Side-chain changes in an antibody Fv modelled against thioredoxin

The target is a thioredoxin from the PVC group of bacteria.

Target sequence: MPGRIQEAGANEFDSIVASGVVLVDFWAQWCGPCLMQIPILEKVAQKWGDRVKFVKVNVDQNTSIAARHGIRSIPILLLYKDGRVVRQLVGVQSETALDSVLEAVTAAGS

Starting Fv, numbered sequentially along each chain: VH: QVQLQESGPGLVAPSQSLSITCTVSGFSLTDYAVNWVRQPPGKGLEWLGMISGSGHTDYNSALKSRLSISKDNSKSQVFLKMNSLHTDDTARYYCARQSTKGMDYWGQGTTLTVSS VL: DIVLTQSPASLSASVGETVTITCRASGNVHGILAWYQQKQGKSPQLLVYSTSYLADGVPSRFSGSGSGTQYSLKINSLQPEDFGSYYCQHYWVPPFTFGGGTKLEIK

In silico complex, binder last:
Amino acid sequence: MPGRIQEAGANEFDSIVASGVVLVDFWAQWCGPCLMQIPILEKVAQKWGDRVKFVKVNVDQNTSIAARHGIRSIPILLLYKDGRVVRQLVGVQSETALDSVLEAVTAAGS
Amino acid sequence: QVQLQESGPGLVAPSQSLSITCTVSGFSLTDYAVNWVRQPPGKGLEWLGMISGSGHTDYNSALKSRLSISKDNSKSQVFLKMNSLHTDDTARYYCARQSTKGMDYWGQGTTLTVSS
Amino acid sequence: DIVLTQSPASLSASVGETVTITCRASGNVHGILAWYQQKQGKSPQLLVYSTSYLADGVPSRFSGSGSGTQYSLKINSLQPEDFGSYYCQHYWVPPFTFGGGTKLEIK
Repeated sequence: MPGRIQEAGANEFDSIVASGVVLVDFWAQWCGPCLMQIPILEKVAQKWGDRVKFVKVNVDQNTSIAARHGIRSIPILLLYKDGRVVRQLVGVQSETALDSVLEAVTAAGS
Repeated sequence: QVQLQESGPGLVAPSQSLSITCTVSGFSLTDYAVNWVRQPPGKGLEWLGMISGSGHTDYNSALKSRLSISKDNSKSQVFLKMNSLHTDDTARYYCARQSTKGMDYWGQGTTLTVSS
Repeated sequence: DIVLTQSPASLSASVGETVTITCRASGNVHGILAWYQQKQGKSPQLLVYSTSYLADGVPSRFSGSGSGTQYSLKINSLQPEDFGSYYCQHYWVPPFTFGGGTKLEIK
């Protein structure tokens, strides 16, 4: 659904990130900064939902995905383009920072 | 239906150890962190620590040297262990589920009395 | 560790009155703050999360507000069932902490 953040687990993660532009948020319920990031991402998803897929991955529930990406701290956002990580954003990101990164990545491939 | 239920020894002598079990149902311990909170008689709530879905623990700084939290995901049980008990550790002990909304479900609590 | 200072420690009010309880944090909790109600002899129950969102089933006469280090719980038009204790709690980063509590007595 455009404008929504999709939860992803081990069964569907690889297929979700395989094509297009996908922003992946790594989080956990006990991570206050992760909770602060979520409403920012929801707002960005409303603006970008037609062009960018927004996905969140709970690191407690998906330790294999976290390990594969070397996730050592959260929140961290990974930006995929056509199955490749093209950006890594550590810590809480503002709406302005996310808009800038998404414009750069979508403009380069549009 | 989400439920948490604490069970413990009730009465323990000073200098001994406490072991309390939190049995949960209606959710998986791999999906949610669980907090331990205590309340001495007539006093406020004190956070003791938590264990995350992946097994990561954090503790109250003042009590850290005496606390251990562990779990058994297959039995849906979380364990609180506290060593070197004092009479000041007399309290009602709660477990509570951590969600994005804070501690959204609580057990009924179990009372520990530390007395000779 | 972030210390939460709640005031007042106790208060009495009549049915129909409006009361405000405050919670001051020793460091920024970034709005990641909850309020719990505990009726005598019962477990705490979540009232408000993330500063201002009501938990499911909580009447709209309860409201939370604040930012940074200053937070409030307001109860409009007190009802007899609002008697009990109220606690603020941050869940920004571990270790989490509770405020000292406020005992609300209905006259």

All structures and effects described here come from computational prediction, and none has been confirmed by experiment.

The first round makes the change Q98L in VH CDR-H3, and predicted binding is unchanged. Gln98 only grazes target Gln29, whereas leucine lies against target Trp30, and VL Ile32 picks up a contact with target Gly32. An aliphatic side chain is a reasonable partner for an indole ring, but the added contact brings no net benefit. The starting design remains the template.

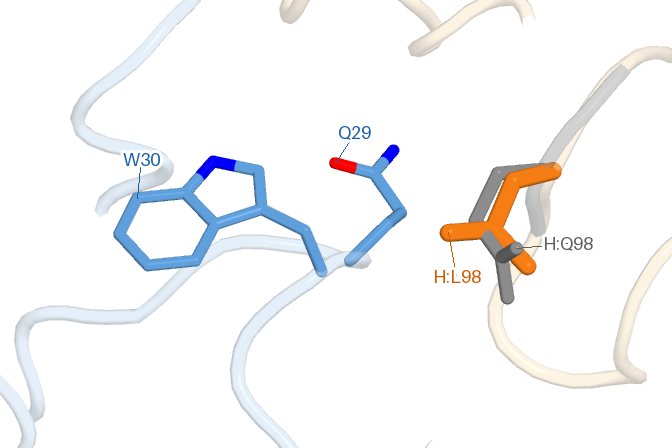
VH Q98L beside target Gln29 and Trp30, with the old side chain in gray, the new one in orange and the target's residues in blue. Only one of the repeated predictions is pictured each time, with dashes for its possible hydrogen bonds; some don't hold up in repeat predictions, and the text doesn't count them.

The change W92V in VL CDR-L3 greatly reduces predicted binding. Trp92 covers target Gly32, Pro33 and Met36, and its backbone forms a hydrogen bond with that of Gly32. With valine, the model cannot place the Fv reliably, so there are no new contacts to compare. Probably this small side chain cannot replace the broad surface that the indole lays against the target helix. Trp92 is kept.

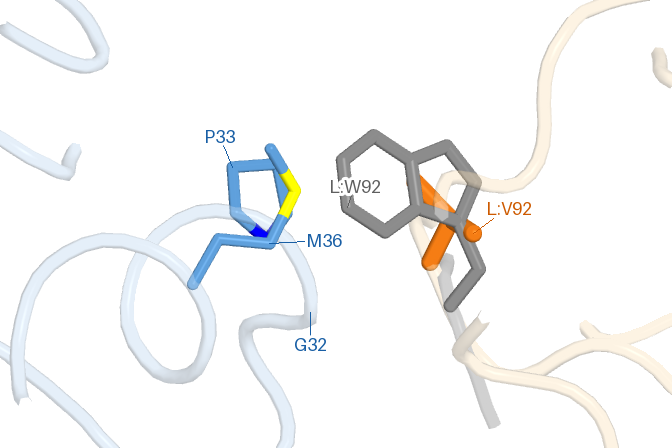
VL W92V with target Gly32, Pro33 and Met36.

With S52R in VH CDR-H2, predicted binding is improved. Serine and arginine both rest against target Trp30. Elsewhere, VL Ile32 gains a contact with target Gly32, and VH Ser54 loses a hydrogen bond to target Asp60. The long, flexible arginine may cover the indole more effectively, and its charge may suit the neighborhood of Asp60, although no salt bridge is seen. This variant becomes the template.

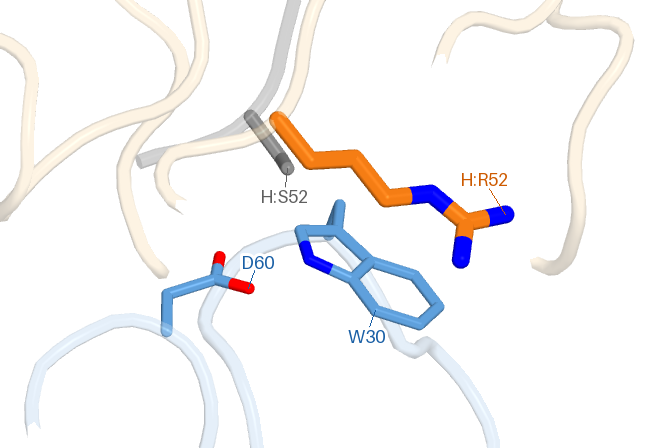
VH S52R with target Trp30 and Asp60.

In the same loop, VH S54I reduces predicted binding. Ser54 now sits at the fringe of target Asp60 and Thr63, while isoleucine presses against Asp60. VH Ala33 gains a contact with target Trp30, but backbone hydrogen bonds are lost from VH Asp31 to target Gln29 and from VH Gly53 to Asp60. A branched hydrocarbon is a poor neighbor for a carboxylate, and it may also nudge the loops out of position. The change is dropped.

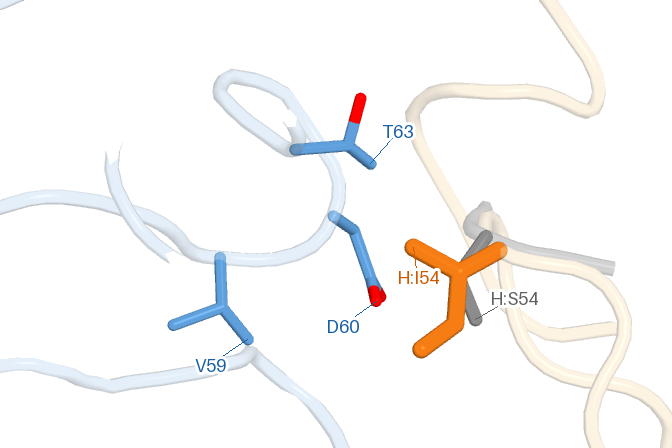
VH S54I with target Val59, Asp60 and Thr63.

Predicted binding is reduced by VH G53E. The glycine backbone makes a hydrogen bond to target Asp60, but glutamate gives up that bond and brings its own negative charge close to the aspartate. VH Asp31 also stops packing against target Gln61. VH Ser54 regains a hydrogen bond to Asp60, and VH Tyr32 and VL Pro94 meet target Gln29 and Trp30, respectively, yet charge repulsion and the lost bond apparently outweigh these gains. Gly53 stays.

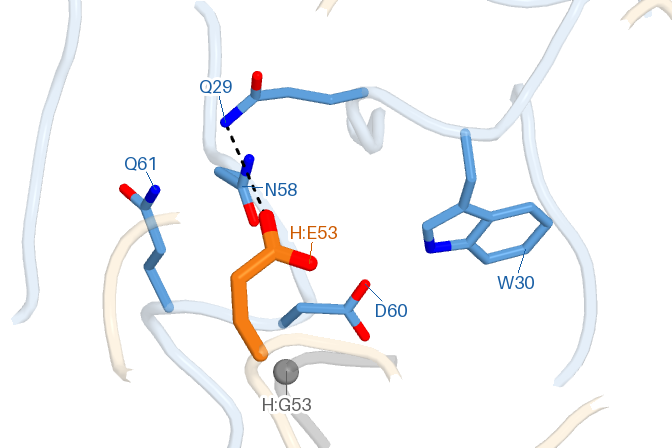
VH G53E with target Gln29, Trp30, Asn58, Asp60 and Gln61.

The next round tests VH R52W, and predicted binding falls sharply. Arg52 lies against target Trp30, but the tryptophan variant yields no dependable model of the complex. Two indoles can stack well in principle. Since this site accepts both serine and arginine, a likely explanation is that it cannot accommodate a wide, rigid ring. The template retains Arg52.

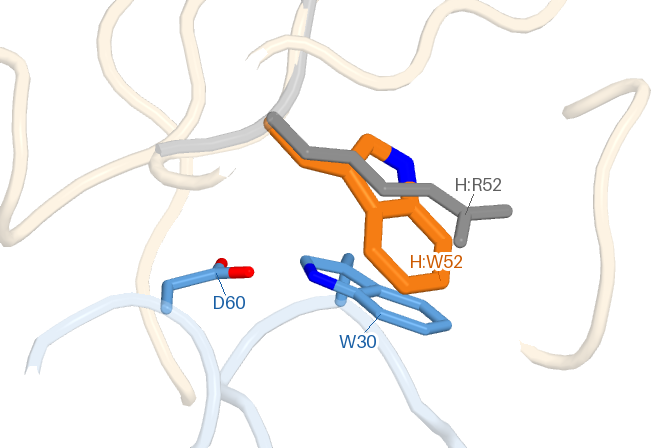
VH R52W, laid onto the template's pose, with target Trp30 and Asp60.

In VL CDR-L1, I32K causes a large reduction in predicted binding. Isoleucine contacts target Gly32, whereas lysine lies against target Leu35, and VL Tyr91 loses its own contact with that leucine. VL Pro94 gains a contact with target Trp30. Lysine probably pays a price for bringing a charge onto a nonpolar patch with no acidic partner. Ile32 is retained.

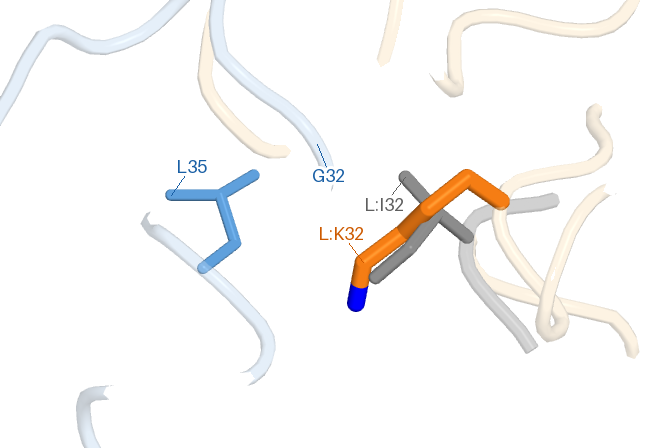
VL I32K with target Gly32 and Leu35.

The change V93I in VL CDR-L3 leaves predicted binding essentially unchanged. Both residues sit against target Pro33, and the other contacts stay the same. Either branched side chain appears adequate for the nonpolar proline ring, with the extra carbon finding nothing more to do. The template keeps Val93.

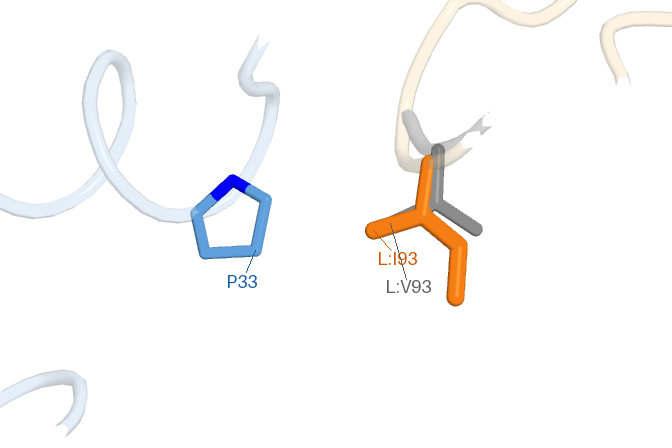
VL V93I with target Pro33.

In VH CDR-H1, Y32L improves predicted binding. Tyrosine makes only a glancing contact with target Gln29, whereas leucine settles against it, although neighboring VH Asp31 loses its backbone hydrogen bond to that glutamine. The smaller, nonplanar leucine may fit more closely along Gln29, whose side chain has a hydrocarbon stem beneath its polar tip. Leu32 joins Arg52 in the template.

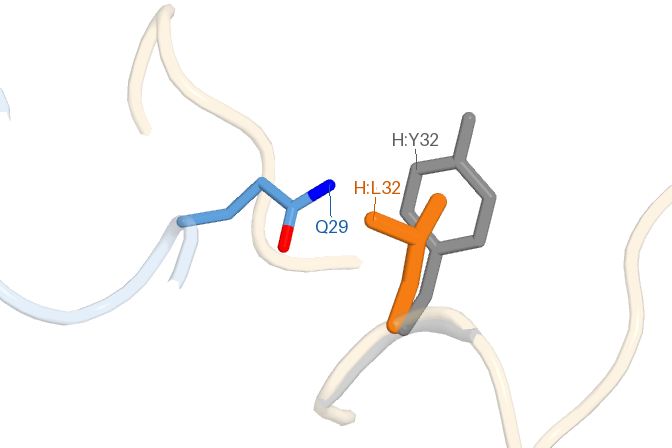
VH Y32L with target Gln29.

Predicted binding holds steady with VH D31A. Like aspartate, alanine touches target Gln61 and forms a hydrogen bond to it through the backbone. A main-chain bond can survive the loss of a side chain, and the carboxylate seems to contribute little here. With nothing gained, Asp31 stays.

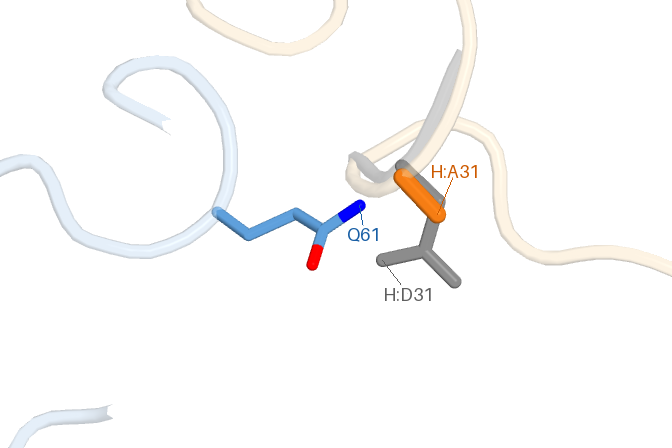
VH D31A with target Gln61.

Making the change P94Y in VL CDR-L3 reduces predicted binding. Proline only skims target Trp30, and tyrosine makes fuller contact with it. However, VL Val93 leaves target Pro33, and VH Gly53 loses its backbone hydrogen bond to target Asp60. Effects in both chains suggest that the larger ring, or the loss of proline's constraint on the loop, shifts how the Fv sits. The change is not carried forward.

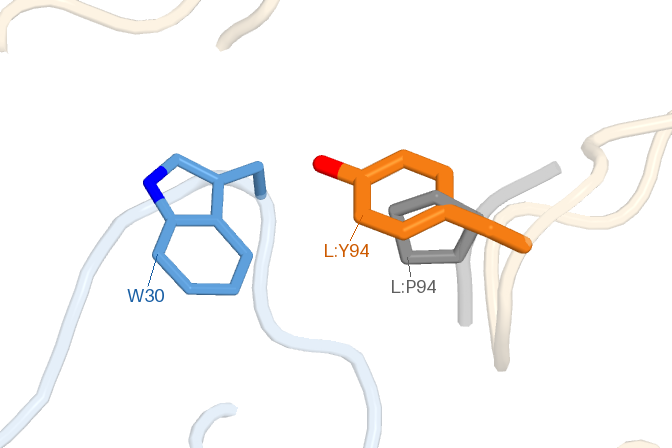
VL P94Y with target Trp30.

With Y91H, also in VL CDR-L3, predicted binding is improved. Tyr91 lies against target Leu35, while histidine touches target Trp30, Gly32 and Leu35 only lightly. VL Ile32 now reaches Leu35. The smaller ring may leave room for isoleucine to make a better nonpolar contact, although the contacts alone do not establish the cause. His91 is added to the template.

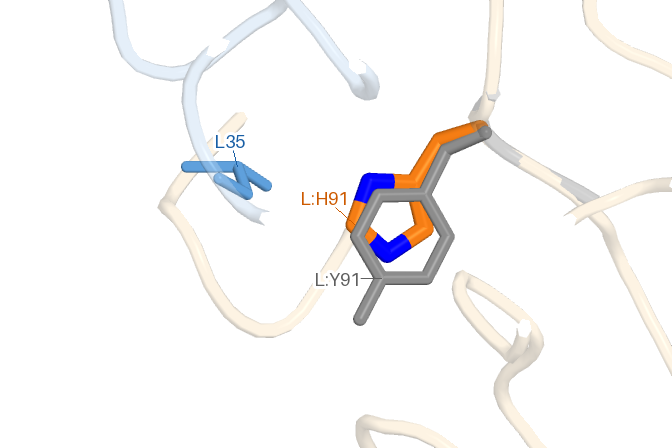
VL Y91H with target Leu35.

The change D31N in VH makes no appreciable difference to predicted binding. Asparagine preserves both the packing against target Gln61 and the backbone hydrogen bond to it. Together with the alanine result, this suggests that the main chain matters more than charge at this position. The template is left as it is.

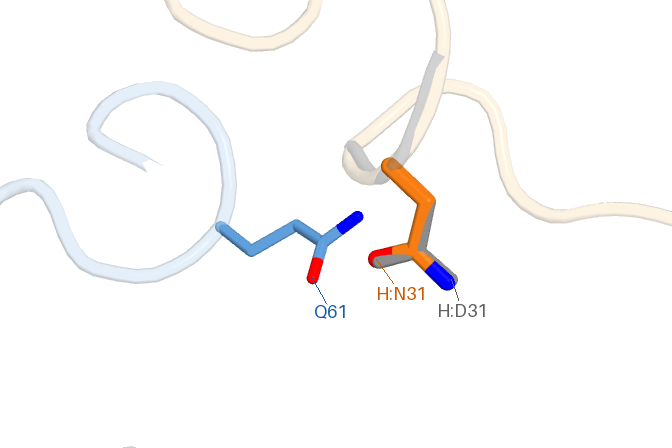
VH D31N with target Gln61.

Predicted binding is reduced by VL W92I. Isoleucine keeps the backbone hydrogen bond to target Gly32 and still touches Gly32, Pro33 and Met36, while VL Ile32 moves from target Gly32 to Met36. Touching the same residues need not mean covering them equally well. As with valine, a smaller branched side chain probably offers less surface than the indole, and Trp92 is kept.

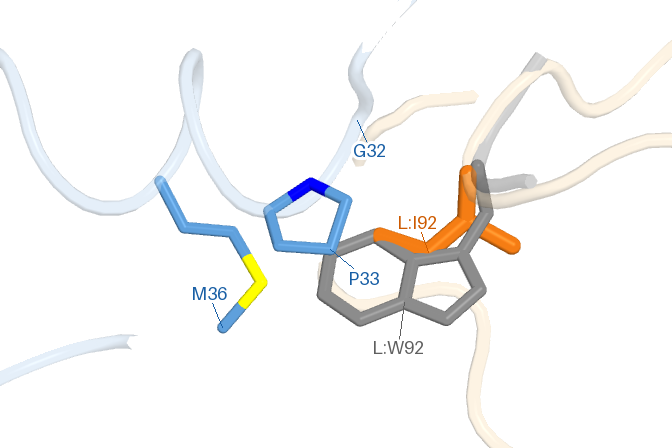
VL W92I with target Gly32, Pro33 and Met36.

In VH CDR-H3, S99L reduces predicted binding. Serine and leucine each make only marginal contact with target Gln29, and VH Ser54 gains a backbone hydrogen bond to target Asp60. These contacts do not explain the loss, and the template keeps Ser99.

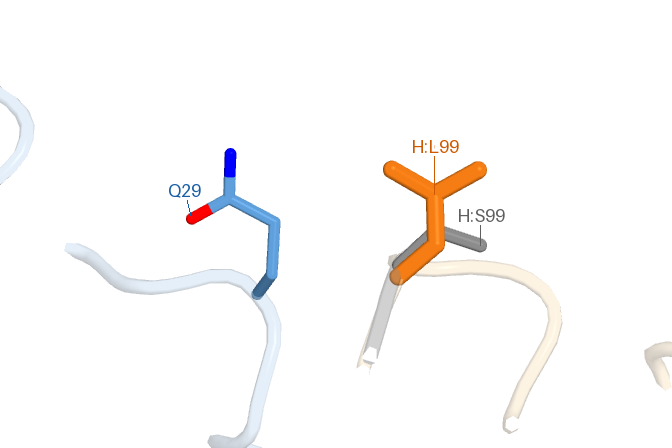
VH S99L with target Gln29.

The best design overall carries VH Y32L, VH S52R and VL Y91H, and its predicted binding is greatly improved over the start, with a confidently modelled interface.

Final Fv: VH: QVQLQESGPGLVAPSQSLSITCTVSGFSLTDLAVNWVRQPPGKGLEWLGMIRGSGHTDYNSALKSRLSISKDNSKSQVFLKMNSLHTDDTARYYCARQSTKGMDYWGQGTTLTVSS VL: DIVLTQSPASLSASVGETVTITCRASGNVHGILAWYQQKQGKSPQLLVYSTSYLADGVPSRFSGSGSGTQYSLKINSLQPEDFGSYYCQHHWVPPFTFGGGTKLEIK

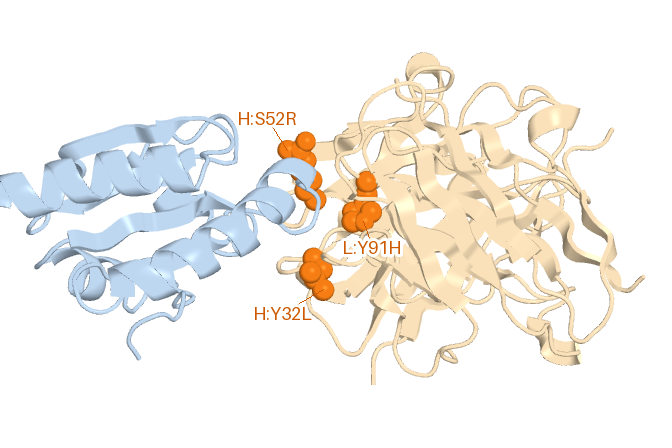
The whole final complex, with the target in pale blue, the Fv in pale orange and the side chains that differ from the start as orange spheres.

For this thioredoxin, the predictions favor nonpolar cover over the helical patch formed by target Gly32, Pro33, Leu35 and Met36. VL position 92 does best with tryptophan, VL 32 with isoleucine rather than lysine, and VL 93 with either valine or isoleucine. Histidine is preferred to tyrosine at VL 91. VL His30 adds contact with target Met36, and VH Thr100 with target Trp27, Gln29 and Leu35, though neither was varied.

Target Trp30 is surrounded by VH Met50, Arg52 and Gln98 and by VL Phe96. Here the predictions favor a long, flexible side chain at VH 52, and disfavor large aromatic rings there or at VL 94. Along the polar edge, they favor leucine at VH 32 against target Gln29, and backbone hydrogen bonds from VH 31 to target Gln61 and from VH Gly53 to target Asp60. Aspartate, alanine and asparagine serve about equally at VH 31. They argue against an acid at VH 53 or a branched hydrocarbon at VH 54, both beside Asp60, and against leucine in place of the small serine at VH 99.